# Fitting a minibinder to the head-to-tail stopper

The surface that the binder covered on the head-to-tail stopper was a stretch of β-strands and neighbouring loops, with exposed hydrophobic side chains set among charged ones. The binder was a helical miniprotein of 71 residues. All structures and binding outcomes described here were predicted by computation, and none was measured in an assay.

Target sequence: MSFGASTVTFVVHTDGATPGELGTYPQVKTEVSAPGCRHRPLTFQETAELQFDVATQIWKTTLPVGEYSPTLLSQIRAVQPDDTIRVDGVEYSIIGGVQIFDDFAGPFKATIISKRHIG

Starting binder: GNLSPEEAAAGLFSPEERREIIRYLRNALRLIDRYLKKARPGSPRARDLEEDRRIAQALLDVFERVDAADQ

Here is the predicted structure of the unmutated complex.
């Protein structure tokens, strides 16, 4: 079951497999795309009803992780609390990580809250 | 006049959605605190985590007040 039409791209940085010229491991940027997501603002900033921080938007994303392959799910589980997602070319910083919801059949959805600084 | 932040938040989310957001935010605060213990004080990562913690706490306070009033 999908929650929407958005594709969420996780931007994850890991050490490369091969040490670089000075014996250190270069950071490898890996992108992991998750389809069928709902991605919408929490609307507090956009409605001007509540302001947590001027020039900051807060977004909520719902992912149909029960529809994903075990490999994709494993990659999503590795996402760190301060990692980045990209939706329609816009980058958002994750607040507090990815929370996966389980039922008796296993993981079925995940939730992300994220922020975007404006200006 | 104007609606309170709690009244506005109540109009945008169902009770089920509010409880899901509350659960997320409680877990987020635990994770942020855990990662803050690993981060160098005053570093860019630590400052970003502190900002995230302030945001998560402010959101949690609003949603908990709305959820309690709905009971």
């Amino acid at each position: 079951m999908s929650f929407g039409a958005s594709t969420v791209t996780f931007v994850v940085h890991t050490d490369g497999a091969t040490p670089g010229e000075l014996g250190t491991y270069p950071q490898v940027k890996t992108e992991v795309s998750a389809p069928g997501c709902r991605h919408r603002p929490l609307t507090f900033q956009e409605t001007a009803e509540l302001q947590f921080d001027v020039a900051t938007q807060i977004w909520k994303t719902t992912l149909p992780v029960g529809e994903y392959s075990p490999t994709l799910l494993s990659q999503i589980r590795a996402v760190q609390p301060d990692d980045t997602i990209r939706v329609d070319g816009v980058e958002y910083s994750i607040i507090g990580g990815v929370q996966i919801f389980d039922d008796f059949a296993g993981p079925f959805k995940a939730t992300i809250i994220s922020k975007r600084h404006i200006g | 006049g104007n609606l309170s932040p709690e009244e506005a938040a109540a109009g945008l989310f169902s009770p089920e959605e509010r409880r899901e957001i509350i659960r997320y935010l409680r877990n987020a605060l635990r994770l942020i605190d855990r990662y803050l213990k690993k981060a160098r004080p005053g570093s860019p990562r630590a400052r970003d985590l502190e900002e995230d913690r302030r945001i998560a706490q402010a959101l949690l306070d609003v949603f908990e007040r709305v959820d309690a009033a709905d009971q």

Each step applied one or two swaps to the reference, the best design up to that point. A variant was carried forward only if it scored above the reference.

## Glu20 to Gln and Ala28 to Arg

Swapping Glu20 to Gln and Ala28 to Arg, both in the binder's second helix, gave a design that scored far below the reference. No reliable complex was predicted. Glu20 had formed a salt bridge with target Lys109, hydrogen-bonded to Thr111 and rested on Phe101, while Ala28 had lain against target Gly96. Lost charge, added bulk or both could have been responsible.

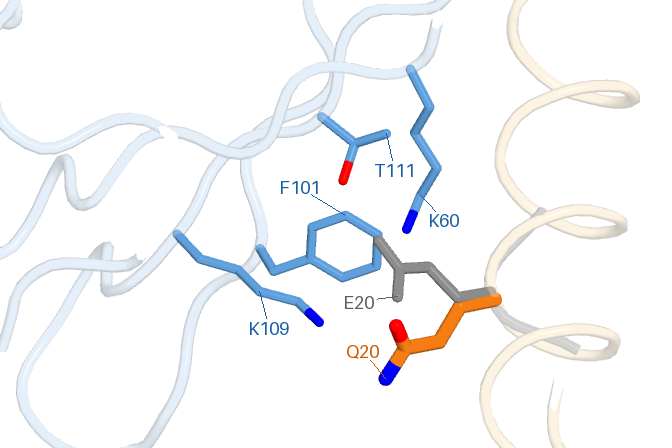
Glu20 to Gln, overlaid on the earlier pose near target Phe101, Lys109 and Thr111, with the old side chain gray, the new one orange and target residues blue. In every panel, a dashed line is a polar contact in that particular model; some don't hold up in repeat predictions, and the text doesn't count them.

## Ala8 to Met

Ala8 to Met, in the first helix, scored about level with the reference. Alanine had made no consistent contact, and the longer methionine reached target Thr43 without evident benefit.

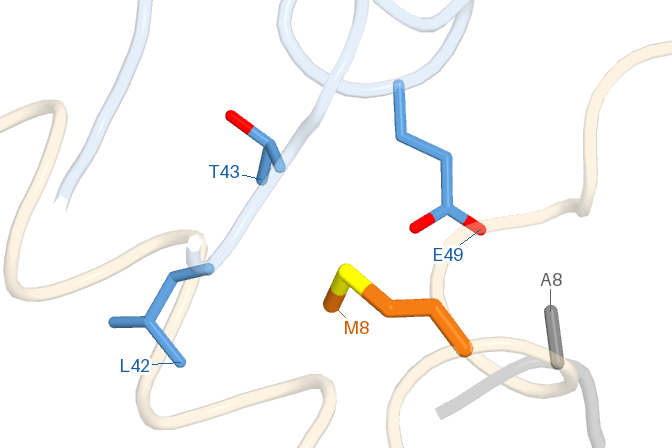
Ala8 to Met beside target Leu42, Thr43 and Glu49.

## Tyr35 to His and Ile55 to Gln

With Tyr35 to His and Ile55 to Gln, the design scored far below the reference. Its placement on the target became uncertain. Tyr35, in the second helix, had hydrogen-bonded to target Gln80 and leaned on Pro81. Ile55, in the third, had nestled against target Ile58 and Ile95, greasy partners for a polar amide. Either swap might have done the damage.

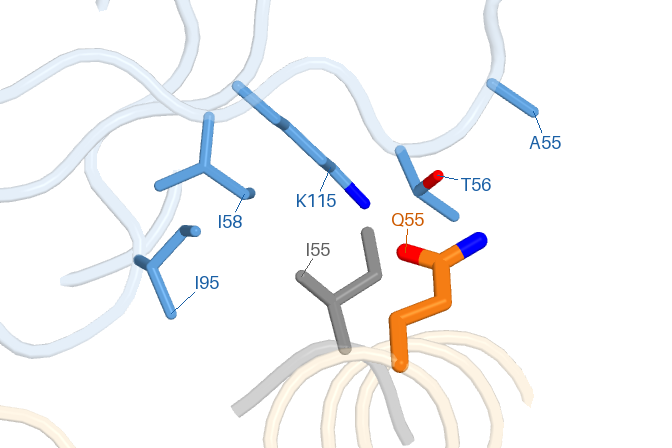
Ile55 to Gln near target Ile58, Ile95 and Lys115.

## Glu20 to Lys and Asp48 to Gln

The pair Glu20 to Lys and Asp48 to Gln also scored far below the reference. No dependable pose emerged. The first swap put a positive charge where target Lys109 had met a negative one, and the second neutralized the third-helix aspartate paired with target Lys115. Repulsion was plausible, but the swaps were not separated.

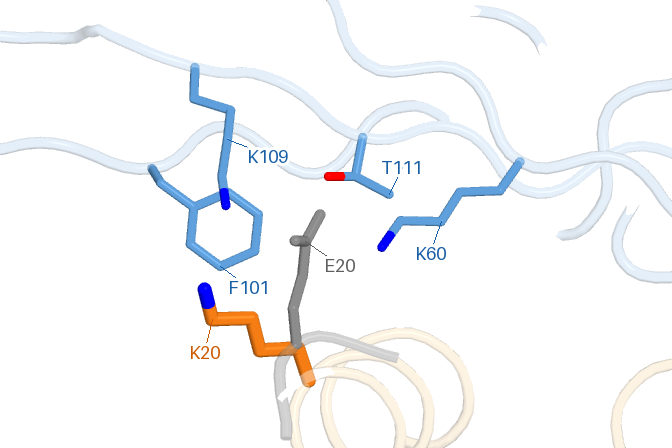
Glu20 to Lys among target Lys60, Phe101, Lys109 and Thr111.

## Asp48 to Trp

Asp48 to Trp scored roughly the same as the reference. The indole lay against target Asp82 and the bridge to Lys115 disappeared, as did the hydrogen bonds from binder Glu20 to Thr111 and binder Tyr35 to Gln80. Position 48 apparently did not need its charge, which shifted suspicion for the previous result toward Lys20.

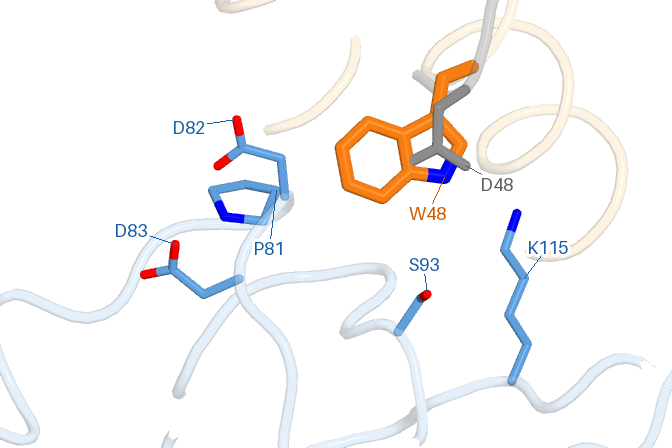
Asp48 to Trp near target Asp82 and Lys115.

## Ala28 to His

On its own, Ala28 to His scored far below the reference. The binder no longer had a convincing pose. Glycine has no side chain, so target Gly96 let the helix approach closely, and there was probably room for a methyl group but not a ring.

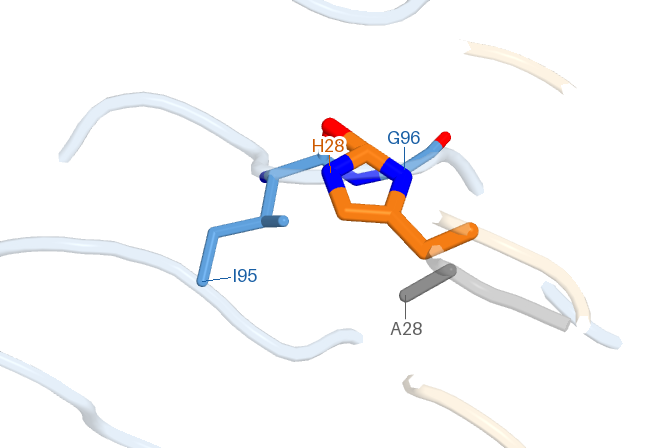
Ala28 to His opposite target Ile95 and Gly96.

## Tyr24 to Val

Tyr24 to Val, in the second helix, scored above the reference and replaced it. Tyrosine had hydrogen-bonded to the target backbone at Gly97 and Ile113, bonded to Gln99 through its own backbone, and pressed against Gln99 and Thr111 through Ile113. Valine gave up those bonds and sat against Gln99, Phe101, Thr111 and Ile113.

Elsewhere, binder Leu59 met target Ile58, while binder Leu25 left Ile113 and Asp48 lost its salt bridge. A compact hydrophobic group may have seated the helix well enough to outweigh the losses.

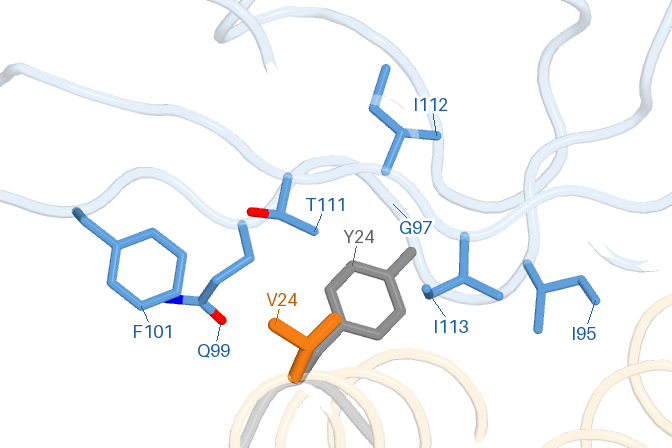
Tyr24 to Val among target Gly97, Gln99, Phe101, Thr111 and Ile113.

## Ser4 to Asn and Arg45 to Gln

Combining Ser4 to Asn with Arg45 to Gln produced a variant that scored far below the new reference. Neither residue at loop position 4 held a lasting contact. Arg45, in the third helix, had formed a salt bridge with target Asp82, whereas glutamine found no steady partner. The binder shifted, and its Glu20, Ala28 and Leu31 lost their respective contacts with target Thr111, Gly96 and Pro81. The missing charge was the likelier cause, though it was not isolated.

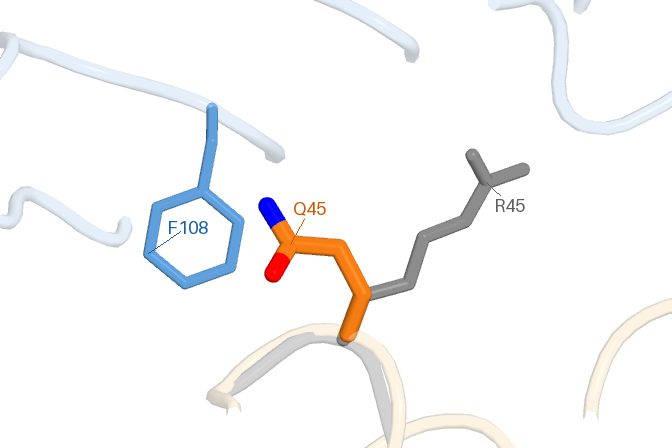
Arg45 to Gln near target Phe108, with the old binder overlaid on the new pose.

## Tyr35 to Thr

Tyr35 to Thr scored far below the reference. The prediction settled on no trustworthy arrangement. Threonine kept a hydroxyl, but was presumably too short to cover target Gln80 and Pro81 as the tyrosine ring had.

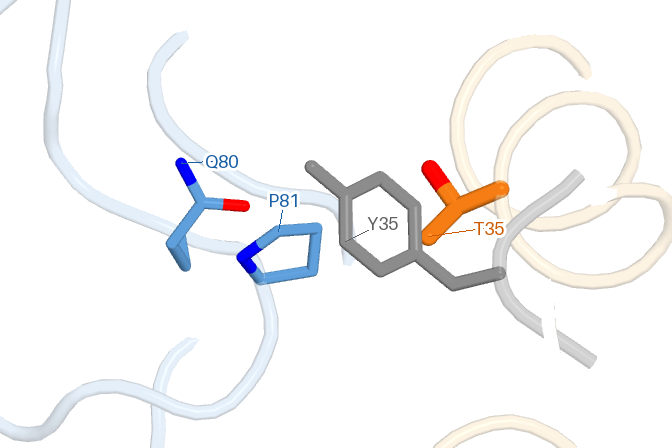
Tyr35 to Thr beside target Gln80 and Pro81.

## Arg45 to Lys

After Arg45 to Lys, the design scored on a par with the reference. Lysine preserved the salt bridge to target Asp82, suggesting that positive charge mattered more than arginine's particular shape.

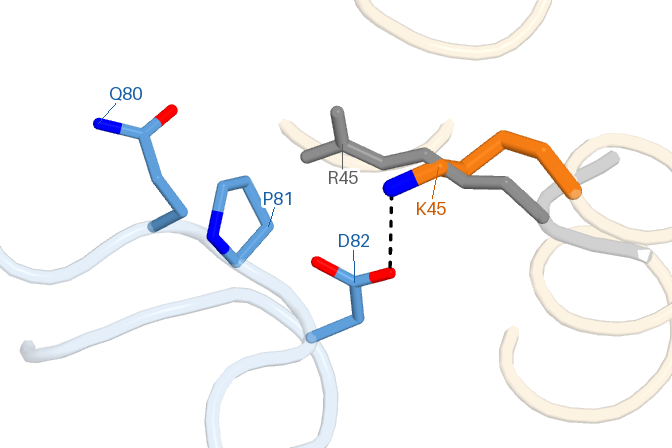
Arg45 to Lys near target Gln80, Pro81 and Asp82.

## Ala28 to Leu and Tyr35 to Phe

Together, Ala28 to Leu and Tyr35 to Phe scored far below the reference. No credible binding mode was found. Leucine added bulk opposite target Gly96, and phenylalanine lacked the hydroxyl for bonding to Gln80. Crowding at position 28 would have matched the histidine result, so the hydroxyl's worth remained unsettled.

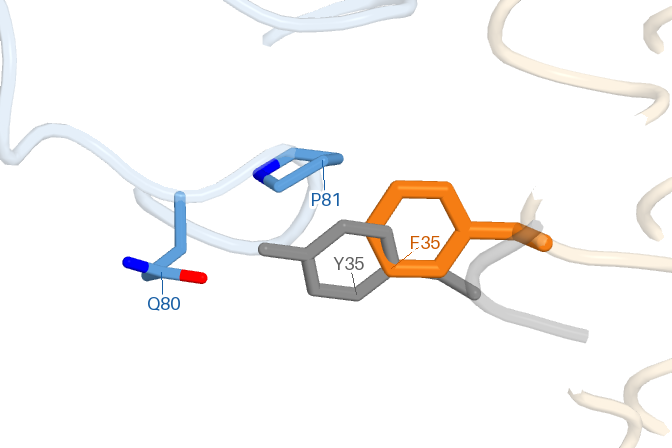
Tyr35 to Phe beside target Gln80 and Pro81.

## Ala56 to Ser

Small as it was, Ala56 to Ser in the third helix scored far below the reference. The complex could not be placed with confidence. Alanine had only grazed target Ile95, a contact too slight to explain the result. Serine may have weakened the helix or the binder's own packing.

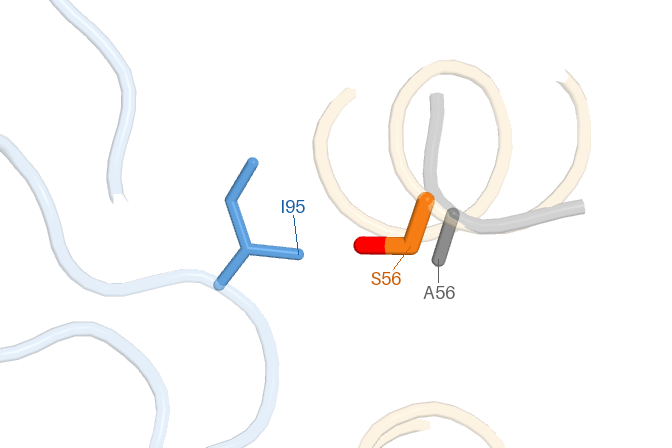
Ala56 to Ser near target Ile95, with the variant overlaid on the earlier pose.

## Leu59 to Met

Leu59 to Met, also in the third helix, scored neither above nor below the reference to any clear degree. Methionine kept leucine's contact with target Ile58 and added Leu42 and Thr43. Gains and losses along the second helix, including the separation of binder Ala28 from target Gly96, may have left no net benefit.

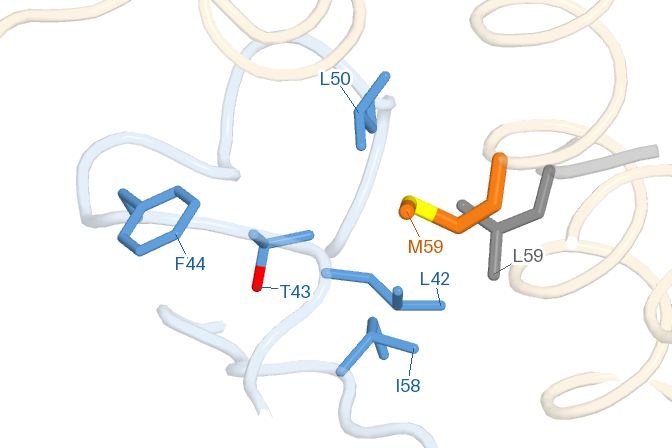
Leu59 to Met among target Leu42, Thr43 and Ile58.

## Val62 to Ile

Val62 to Ile scored above the reference and was carried forward alongside Val24. At this third-helix position valine had lacked a stable contact, while isoleucine, one carbon larger, reached target Leu50. The modest extension probably buried more hydrophobic surface.

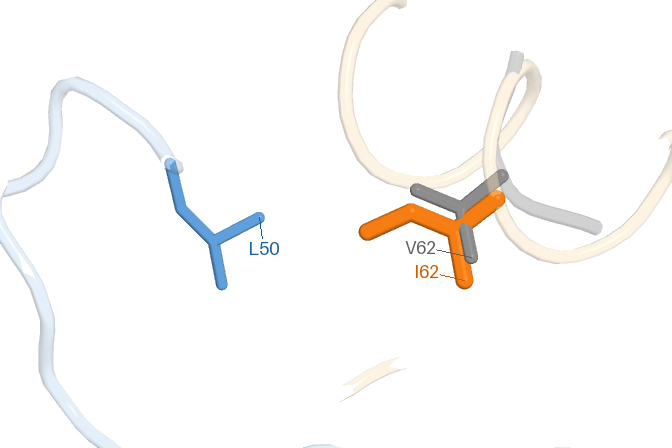
Val62 to Ile beside target Leu50.

## Leu59 to Phe

The swap Leu59 to Phe scored far below the updated reference. The ring touched target Leu42, Thr43 and Phe52 as well as Ile58, so the contacts alone did not explain the drop. A rigid ring may have strained a site that accepted flexible methionine.

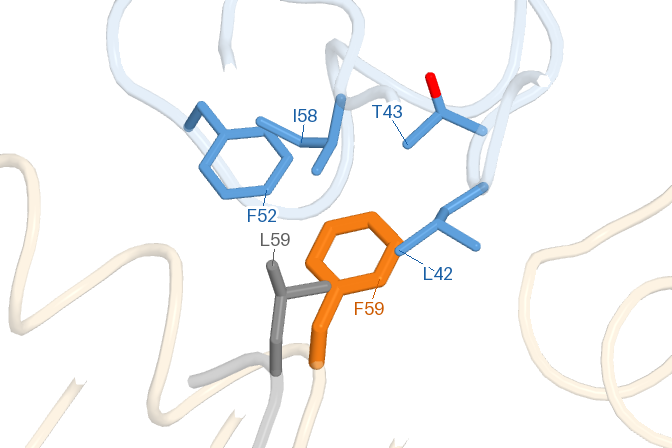
Leu59 to Phe among target Leu42, Thr43, Phe52 and Ile58.

## Arg23 to Phe and Asp48 to Asn

Arg23 to Phe with Asp48 to Asn scored above the reference, and both swaps were kept. In the second helix, phenylalanine took over arginine's place against target Phe101, offering an aromatic partner. Asn48 hydrogen-bonded to target Lys115, which the aspartate had by then only brushed. Either swap could have supplied the gain, which came despite binder Glu6 approaching the like-charged target Glu49.

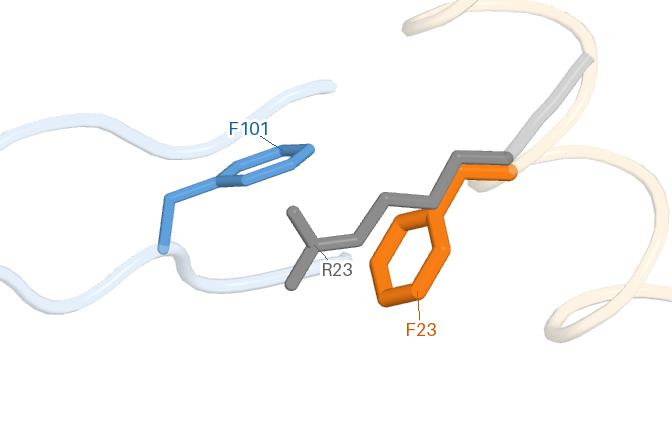
Arg23 to Phe against target Phe101.

## Leu31 to Val

With Leu31 to Val in the second helix, the design scored much the same as the reference. Valine kept the contact with target Pro81 and added Gly96. Binder Val24 traded target Gln99 for Ile113, binder Pro5 left Thr47, and the two glutamates parted. These small adjustments seemed to cancel.

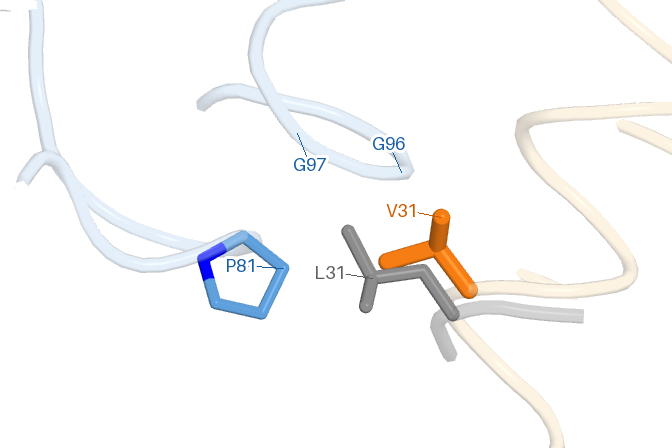
Leu31 to Val near target Pro81, Gly96 and Gly97.

## The resulting design

The best design carried Arg23 to Phe, Tyr24 to Val, Asp48 to Asn and Val62 to Ile. It scored far above the starting binder, with a confidently predicted interface. In that model target Leu50 lay against binder Ala58 rather than Ile62, leaving the reason for isoleucine's benefit tentative.

Final binder: GNLSPEEAAAGLFSPEERREIIFVLRNALRLIDRYLKKARPGSPRARNLEEDRRIAQALLDIFERVDAADQ

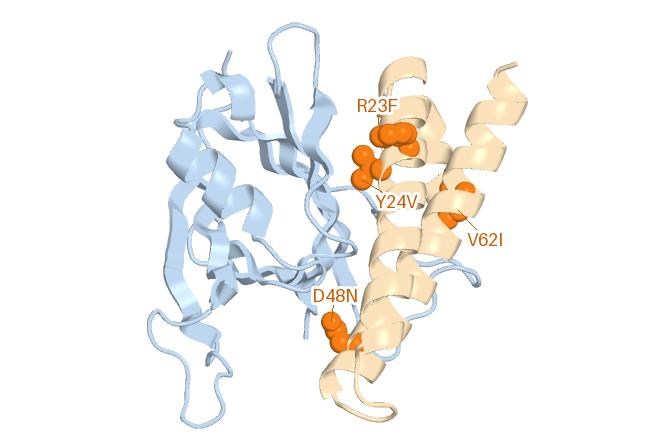
The final complex, with the target pale blue, the binder pale orange and the side chains changed from the start as orange spheres.

## What the target wants from a binder

The predictions favored a close-fitting second helix: compact, hydrophobic Val24 against target Gln99, Phe101 and Thr111, small Ala28 opposite Gly96, and Tyr35 over Pro81. Phe23 beside target Phe101 and Asn48 beside Lys115 were favored as a pair. On the third helix, the models supported Ile55 against target Ile58, alanine at 56, leucine or methionine at 59 and isoleucine at 62.

Complementary charges bordered this packing. Binder Glu17 met target Arg38, binder Glu20 met Lys60 and Lys109, and binder Glu51 and Asp52 met Lys115, while either arginine or lysine at 45 suited target Asp82.

The predictions argued against bulk at 28, a short side chain at 35, serine at 56 and phenylalanine at 59. Less firmly, because those swaps came in pairs, they discouraged removing the charge at 20 or 45 or making 55 polar. Extra contacts alone were a poor guide to predicted binding.